# Nanobody variants against thiamin biosynthesis protein S

The target is thiamin biosynthesis protein S from Nemaliophycidae.

Target sequence: MQKQDFNIRINGEPFHCAQPITVYDLLVYLDIDIKANIVEYNHDILDVNKLRTTFVQEHDRIEIITLVGGG

Starting nanobody, numbered sequentially along the chain: QVQLVESGGGLVQPGGSLRLSCAASGRGINEYSMNWVRQPPGKGLEWVSGISGNSILWTYADSVEGRFTIIRDNDKKMVYLQMTSLKTEDTAVYYCAKGGKRLSRYNLDYEGQGTQVTVSS

Structure prediction before any mutation:
């Protein structure tokens, strides 16, 4: 049964999802290199080992933080 | 090789509606993200909307959010842009653009002729 789409926010921008997908799938859809980025999922850092088992839901806030060299 | 043919443009009054079509051909085309970009008169290209190959994830530019709907039919190899509540600032040549397998506003291939949308009273 097709569910209605829902909205999430990624780095403050609204995105529409047709169904729940994992955070891992989301990063793949957005061309985000897991090794170069940290994911903050609803204000908590999401461990790499949980990316494939954490499903996004309506109103989720995802912040993708690029790892860069310190100065 | 990928070929993109846009159609459905025209002259419409503010507040009106229009549906753009993009016939997309090429091997494996259904695996790629598809996007709409537009070029207003005398201005550069502006990204409008994008949708993943499986239609699970899509997004819009702030200026069209809530007014435009991107739709993809992989069986017919068509991408559509349903436009409503059109404004004069939506006047532009609209292009269908192929992205990579990932949904991104960057590195888009827009090879079609485009279709003119004119919103004028």
């Amino acid at each position: 049964m097709q569910k209605q789409d829902f909205n999430i926010r990624i780095n403050g921008e609204p995105f529409h999802c047709a169904q729940p997908i994992t955070v891992y799938d989301l990063l793949v859809y957005l061309d985000i290199d897991i090794k170069a980025n940290i994911v903050e999922y609803n204000h908590d850092i999401l461990d790499v080992n949980k990316l494939r088992t954490t499903f996004v839901q309506e109103h989720d806030r995802i912040e993708i933080i690029t790892l860069v060299g310190g100065g | 090789q990928v070929q993109l043919v846009e159609s459905g443009g025209g002259l419409v009054q503010p507040g009106g509606s229009l549906r753009l079509s993009c016939a997309a051909s090429g091997r494996g085309i259904n695996e790629y993200s598809m996007n709409w970009v537009r070029q207003p008169p005398g201005k550069g290209l502006e990204w409008v909307s994008g949708i993943s190959g499986n239609s699970i994830l899509w997004t819009y530019a702030d200026s069209v959010e809530g007014r435009f709907t991107i739709i993809r039919d992989n069986d017919k190899k068509m991408v559509y842009l349903q436009m409503t509540s059109l404004k004069t600032e939506d006047t532009a040549v609209y292009y269908c653009a192929k992205g990579g397998k990932r949904l991104s506003r960057y590195n888009l291939d827009y090879e079609g002729q485009g279709t003119q949308v004119t919103v004028s009273s």

All structures and effects described here come from computation, not from measurement.

## 1. W58L

The first mutant puts leucine in place of binder Trp58, which lies against target Asp5, His16, Cys17 and Ala18 and shares a backbone hydrogen bond with His16. Set against the running best, here the starting design, its predicted affinity comes out behind.

Leu58 cannot be placed reliably, so there are no new contacts to read. Hydrophobic character alone seems insufficient to stand in for the broad indole ring.

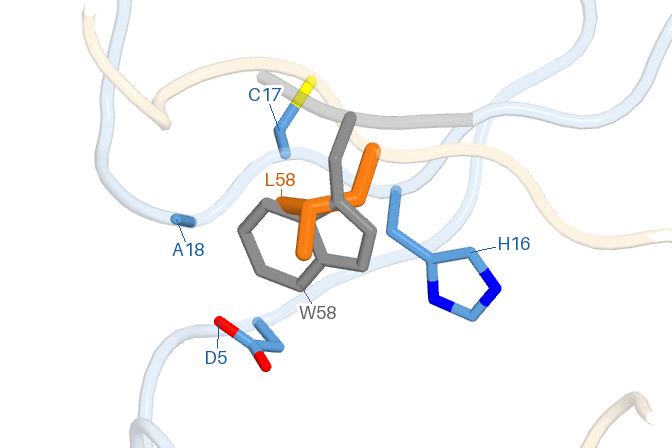
W58L beside target Asp5, His16, Cys17 and Ala18, with the old side chain in gray, the new one in orange and target residues in blue. Dashes in these pictures mark polar contacts in a single prediction; only those that persist from model to model count as bonds in the text.

## 2. W58R

Arginine now replaces the same tryptophan, whose neighbors include the target's acidic Asp5. Modelled binding deteriorates after W58R.

The position of Arg58 is uncertain. Arginine could in principle pair with an aspartate, but its length and charge apparently do not make up for the ring.

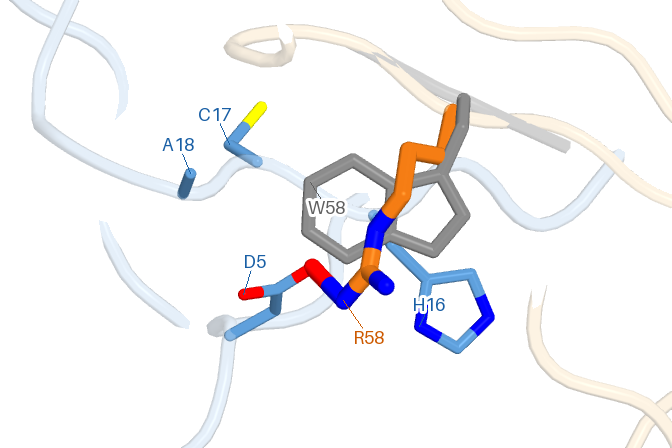
W58R with target Asp5, His16, Cys17 and Ala18.

## 3. W58S

This replacement exchanges the indole covering target His16, Cys17 and Ala18 for a small, polar serine. Introducing W58S lowers the binder's predicted affinity.

No dependable arrangement emerges for Ser58. So short a side chain would probably leave most of that surface uncovered.

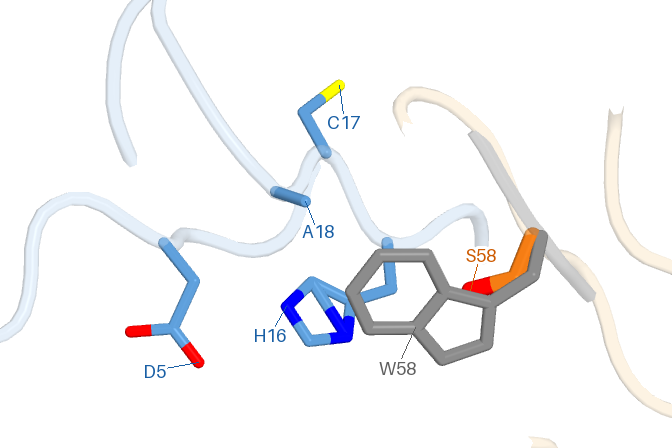
W58S near target Asp5, His16, Cys17 and Ala18.

## 4. W58M

Methionine, long and flexible, takes the place of Trp58 against target Asp5 and the stretch from His16 to Ala18. Upon W58M, the complex is expected to form less readily.

The new contacts are again unresolved. Taken with leucine, the result suggests that shape matters here as well as hydrophobicity.

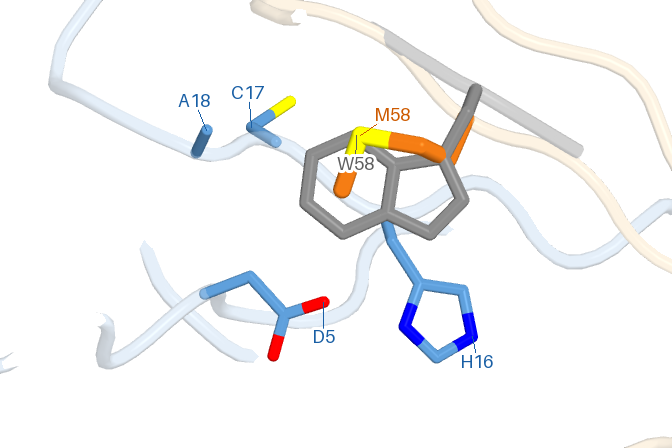
W58M alongside target Asp5, His16, Cys17 and Ala18.

## 5. W58T

Threonine goes in at position 58, where the tryptophan's main chain pairs with the target strand at His16. So here's the deal with W58T: it is predicted to bind far worse.

Thr58 has no trustworthy placement, so contacts cannot tell us why it fares worse than serine. Loss of the large, flat ring is the likely common cause of all five setbacks, and Trp58 stays.

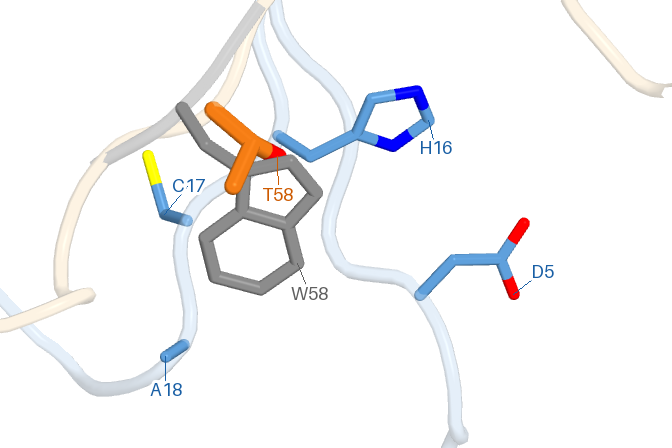
W58T with target Asp5, His16, Cys17 and Ala18.

## 6. T59F

Next door, phenylalanine replaces binder Thr59, which hydrogen-bonds to the backbone of target Pro14 and rests on Phe15. The computed affinity of T59F comes out ahead, and this mutant becomes the running best.

Phe59 gives up the hydrogen bond and lies against target Glu13 and Phe15, while binder Leu57 loses touch with target Leu30. Broader coverage of the strand by an aromatic ring probably outweighs both losses.

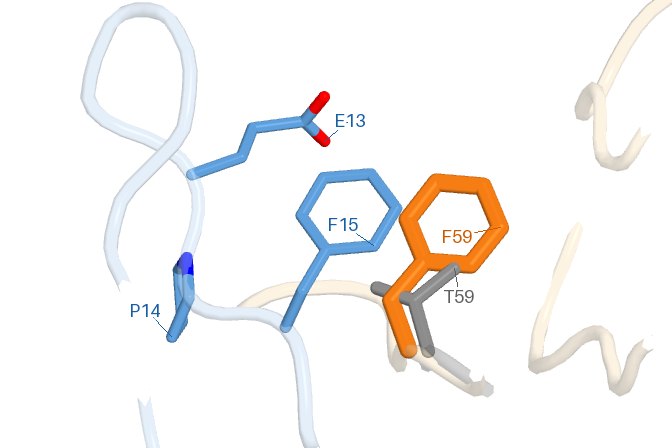
T59F beside target Glu13, Pro14 and Phe15.

## 7. N54D

With Phe59 in place, binder Asn54 becomes aspartate. The asparagine both touches and hydrogen-bonds to Tyr29 on a target helix. Predicted binding improves greatly after N54D, and the replacement is carried forward.

Asp54 makes the same kinds of contact with Tyr29, and binder Leu57 regains target Leu30. A carboxylate may accept a stronger hydrogen bond from the tyrosine than a neutral amide does, though the contacts alone do not account for so large a gain.

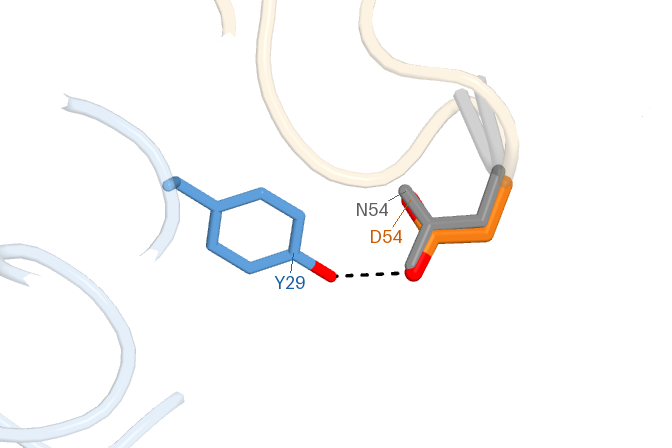
N54D next to target Tyr29.

## 8. F59R

Arginine replaces binder Phe59, whose ring sits on target Glu13 and Phe15. Introducing F59R lowers the modelled affinity, so the running best remains T59F+N54D.

Arg59 keeps Phe15 but loses Glu13, forming no salt bridge despite the opposite charges. Binder Leu103 picks up target Phe15, and binder Leu57 lets go of target Leu30. This position appears to value a ring's packing above a complementary charge.

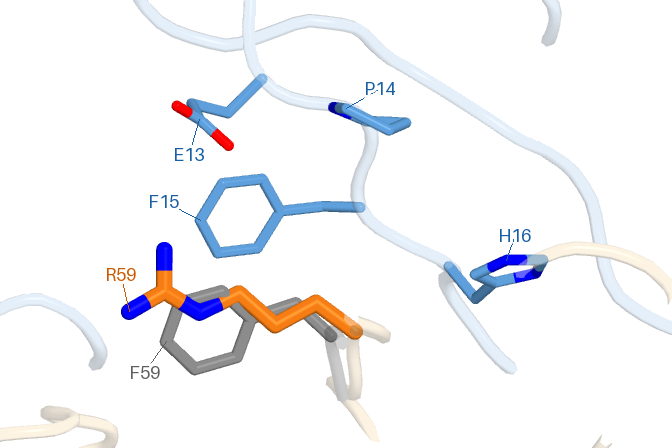
F59R with target Glu13, Pro14, Phe15 and His16.

## 9. I56V

Binder Ile56, which shares a backbone hydrogen bond with target Ala18 and touches Gln19 and Tyr29, is trimmed to valine. Upon I56V, the complex is predicted to form about as readily, and the running best keeps isoleucine.

Val56 preserves all of those contacts. The extra carbon of isoleucine seems to add little to what a compact, branched side chain already provides.

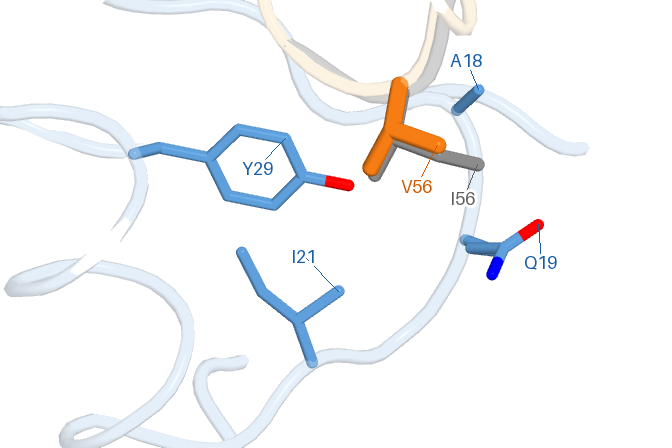
I56V among target Ala18, Gln19, Ile21 and Tyr29.

## 10. L103I

This mutant swaps binder Leu103, whose main chain hydrogen-bonds to that of target Tyr29, for its isomer isoleucine. The upshot for L103I is weaker predicted binding, and leucine stays.

Ile103 retains the hydrogen bond and adds packing against Tyr29, but binder Leu57 loses target Leu30. Branching closer to the backbone may disturb the fit along the helix. The lost contact is unlikely to be the whole story, since T59F came out ahead despite the same loss.

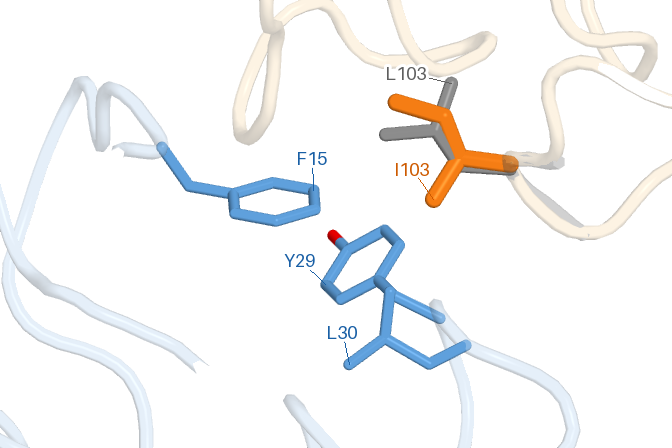
L103I near target Phe15, Tyr29 and Leu30.

## 11. R102T

Threonine replaces binder Arg102. In the running best, this arginine hydrogen-bonds to the backbone of target Val28, leans on Tyr29 and Asp31, and forms a salt bridge with Asp31. Set against that design, R102T comes out ahead in predicted affinity and joins T59F+N54D.

Thr102 still touches Tyr29 and Asp31, without the hydrogen bond or salt bridge. Those polar links may not repay the cost of ordering and desolvating a long, charged side chain when a short one reaches the same residues.

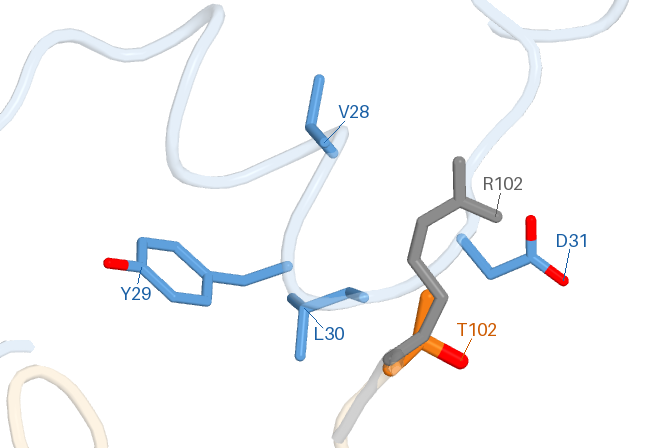
R102T with target Val28, Tyr29, Leu30 and Asp31.

## 12. F59M

On this new background, methionine replaces binder Phe59 over target Glu13 and Phe15. Computed binding deteriorates after F59M, and the replacement is dropped.

Like arginine, Met59 reaches Phe15 but not Glu13. A flexible chain, even a nonpolar one, seems to cover the strand less well than a rigid ring.

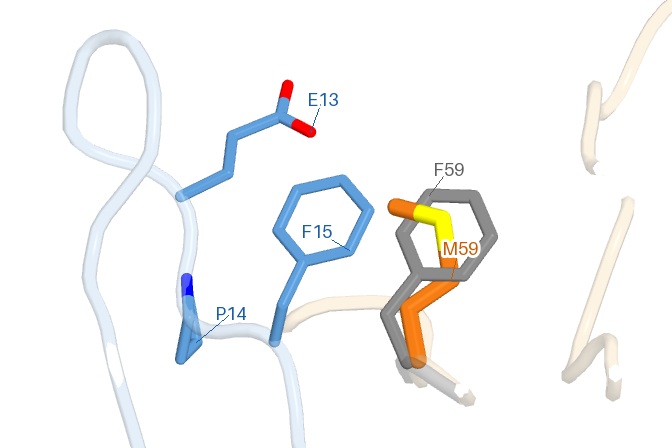
F59M beside target Glu13, Pro14 and Phe15.

## 13. F59G

Glycine at binder position 59 removes the side chain that spans target Glu13 and Phe15. Introducing F59G lowers the expected affinity, leaving the running best unchanged.

Gly59 only grazes target Pro14 and Phe15. Nearby, binder Tyr60 gains a backbone hydrogen bond with target Pro14, and binder Asp62 gains a salt bridge with target Arg9. These additions apparently cannot offset the missing ring, and glycine may also loosen the backbone.

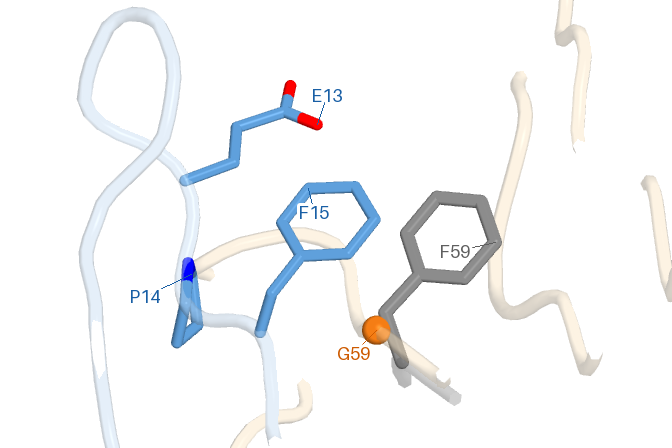
F59G with target Glu13, Pro14 and Phe15.

## 14. R105H

Binder Arg105, which forms a salt bridge with target Glu13 in the running best, becomes histidine. Upon R105H, the complex is predicted to form far less readily, so arginine is retained.

His105 makes no persistent contact with the target. It is shorter and mostly uncharged at neutral pH, so it probably lacks both the reach and the charge to engage Glu13. Unlike the salt bridge at position 102, this one looks important.

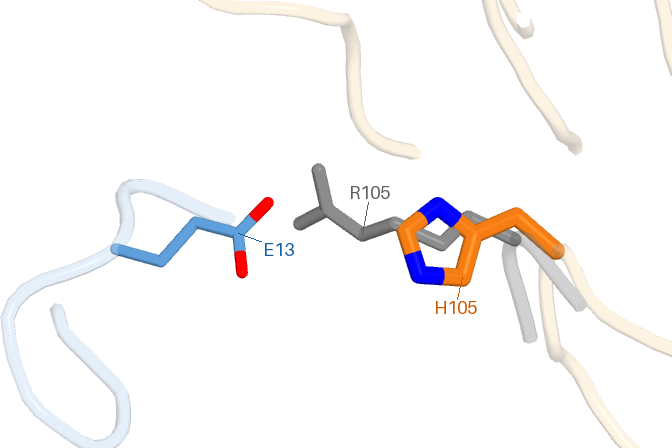
R105H and target Glu13.

## 15. L57T

Threonine replaces binder Leu57, which nestles between Phe15 on the target strand and Leu26, Tyr29 and Leu30 on the helix. Here's the deal with L57T: its modelled binding is far worse, and Leu57 stays.

The model does not settle on a position for Thr57. A shorter, partly polar side chain would presumably underfill this hydrophobic patch and bring a hydroxyl into unfavorable surroundings.

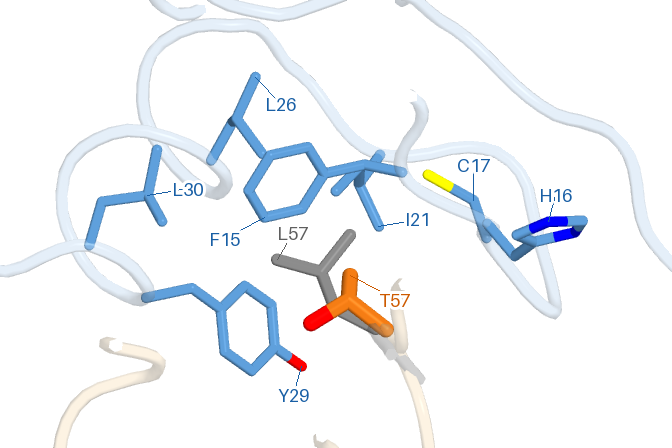
L57T among target Phe15, His16, Cys17, Ile21, Leu26, Tyr29 and Leu30.

## 16. F59T

Binder Phe59, in contact with target Glu13 and Phe15, returns to the starting threonine, now with Asp54 and Thr102 present. The predicted affinity of F59T comes out behind that of the running best, which keeps phenylalanine.

Thr59 recovers the hydrogen bond to the target's Pro14 backbone and touches Phe15, but loses Glu13. The ring's advantage thus holds in both backgrounds, likely because it covers more of the strand.

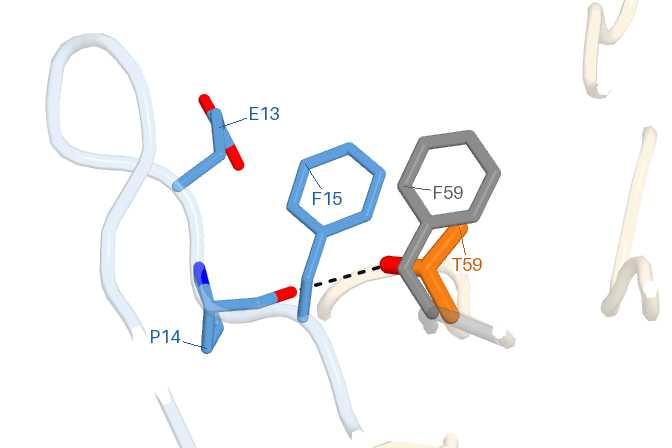
F59T near target Glu13, Pro14 and Phe15.

## 17. I56Y

Tyrosine replaces binder Ile56, which touches target Gln19 and Tyr29 and pairs through its backbone with Ala18. Predicted binding deteriorates after I56Y, and isoleucine remains.

Tyr56 keeps the Ala18 hydrogen bond and the Gln19 contact but no longer meets target Tyr29. Since valine is tolerated, the site probably suits a compact side chain and cannot seat a large ring against the helix.

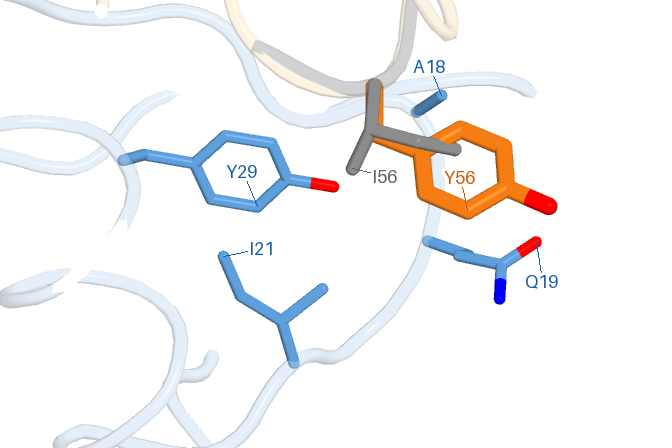
I56Y with target Ala18, Gln19, Ile21 and Tyr29.

## The final design and what the target asks of a binder

The best design overall is N54D+T59F+R102T. It is predicted to bind far better than the start, and its interface is modelled with confidence.

Final sequence: QVQLVESGGGLVQPGGSLRLSCAASGRGINEYSMNWVRQPPGKGLEWVSGISGDSILWFYADSVEGRFTIIRDNDKKMVYLQMTSLKTEDTAVYYCAKGGKTLSRYNLDYEGQGTQVTVSS

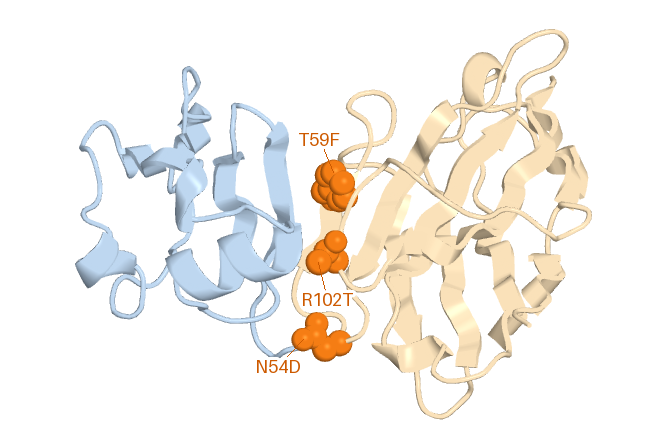
The final complex, with the target in pale blue, the binder in pale orange and the side chains of N54D+T59F+R102T as orange spheres.

Along the target strand from Glu13 to Cys17, the predictions favor two aromatic binder residues: tryptophan at 58, with its backbone bonded to target His16, and phenylalanine at 59, across target Glu13 and Phe15. Every alternative tried at either position does worse. They also favor arginine at 105 to pair with target Glu13, and leucine at 57 to fill the hydrophobic patch between strand and helix.

Around target Tyr29, the predictions favor a binder with aspartate at 54 for hydrogen bonding, isoleucine or valine at 56, threonine over arginine at 102, and leucine over isoleucine at 103.

The replacements most to be avoided, by predicted affinity, are threonine at 57 or 58 and histidine at 105, with tyrosine at 56 a lesser liability. An extra hydrogen bond or salt bridge is no guarantee of improvement, and at position 59 the models prefer the ring even when removing it adds polar contacts.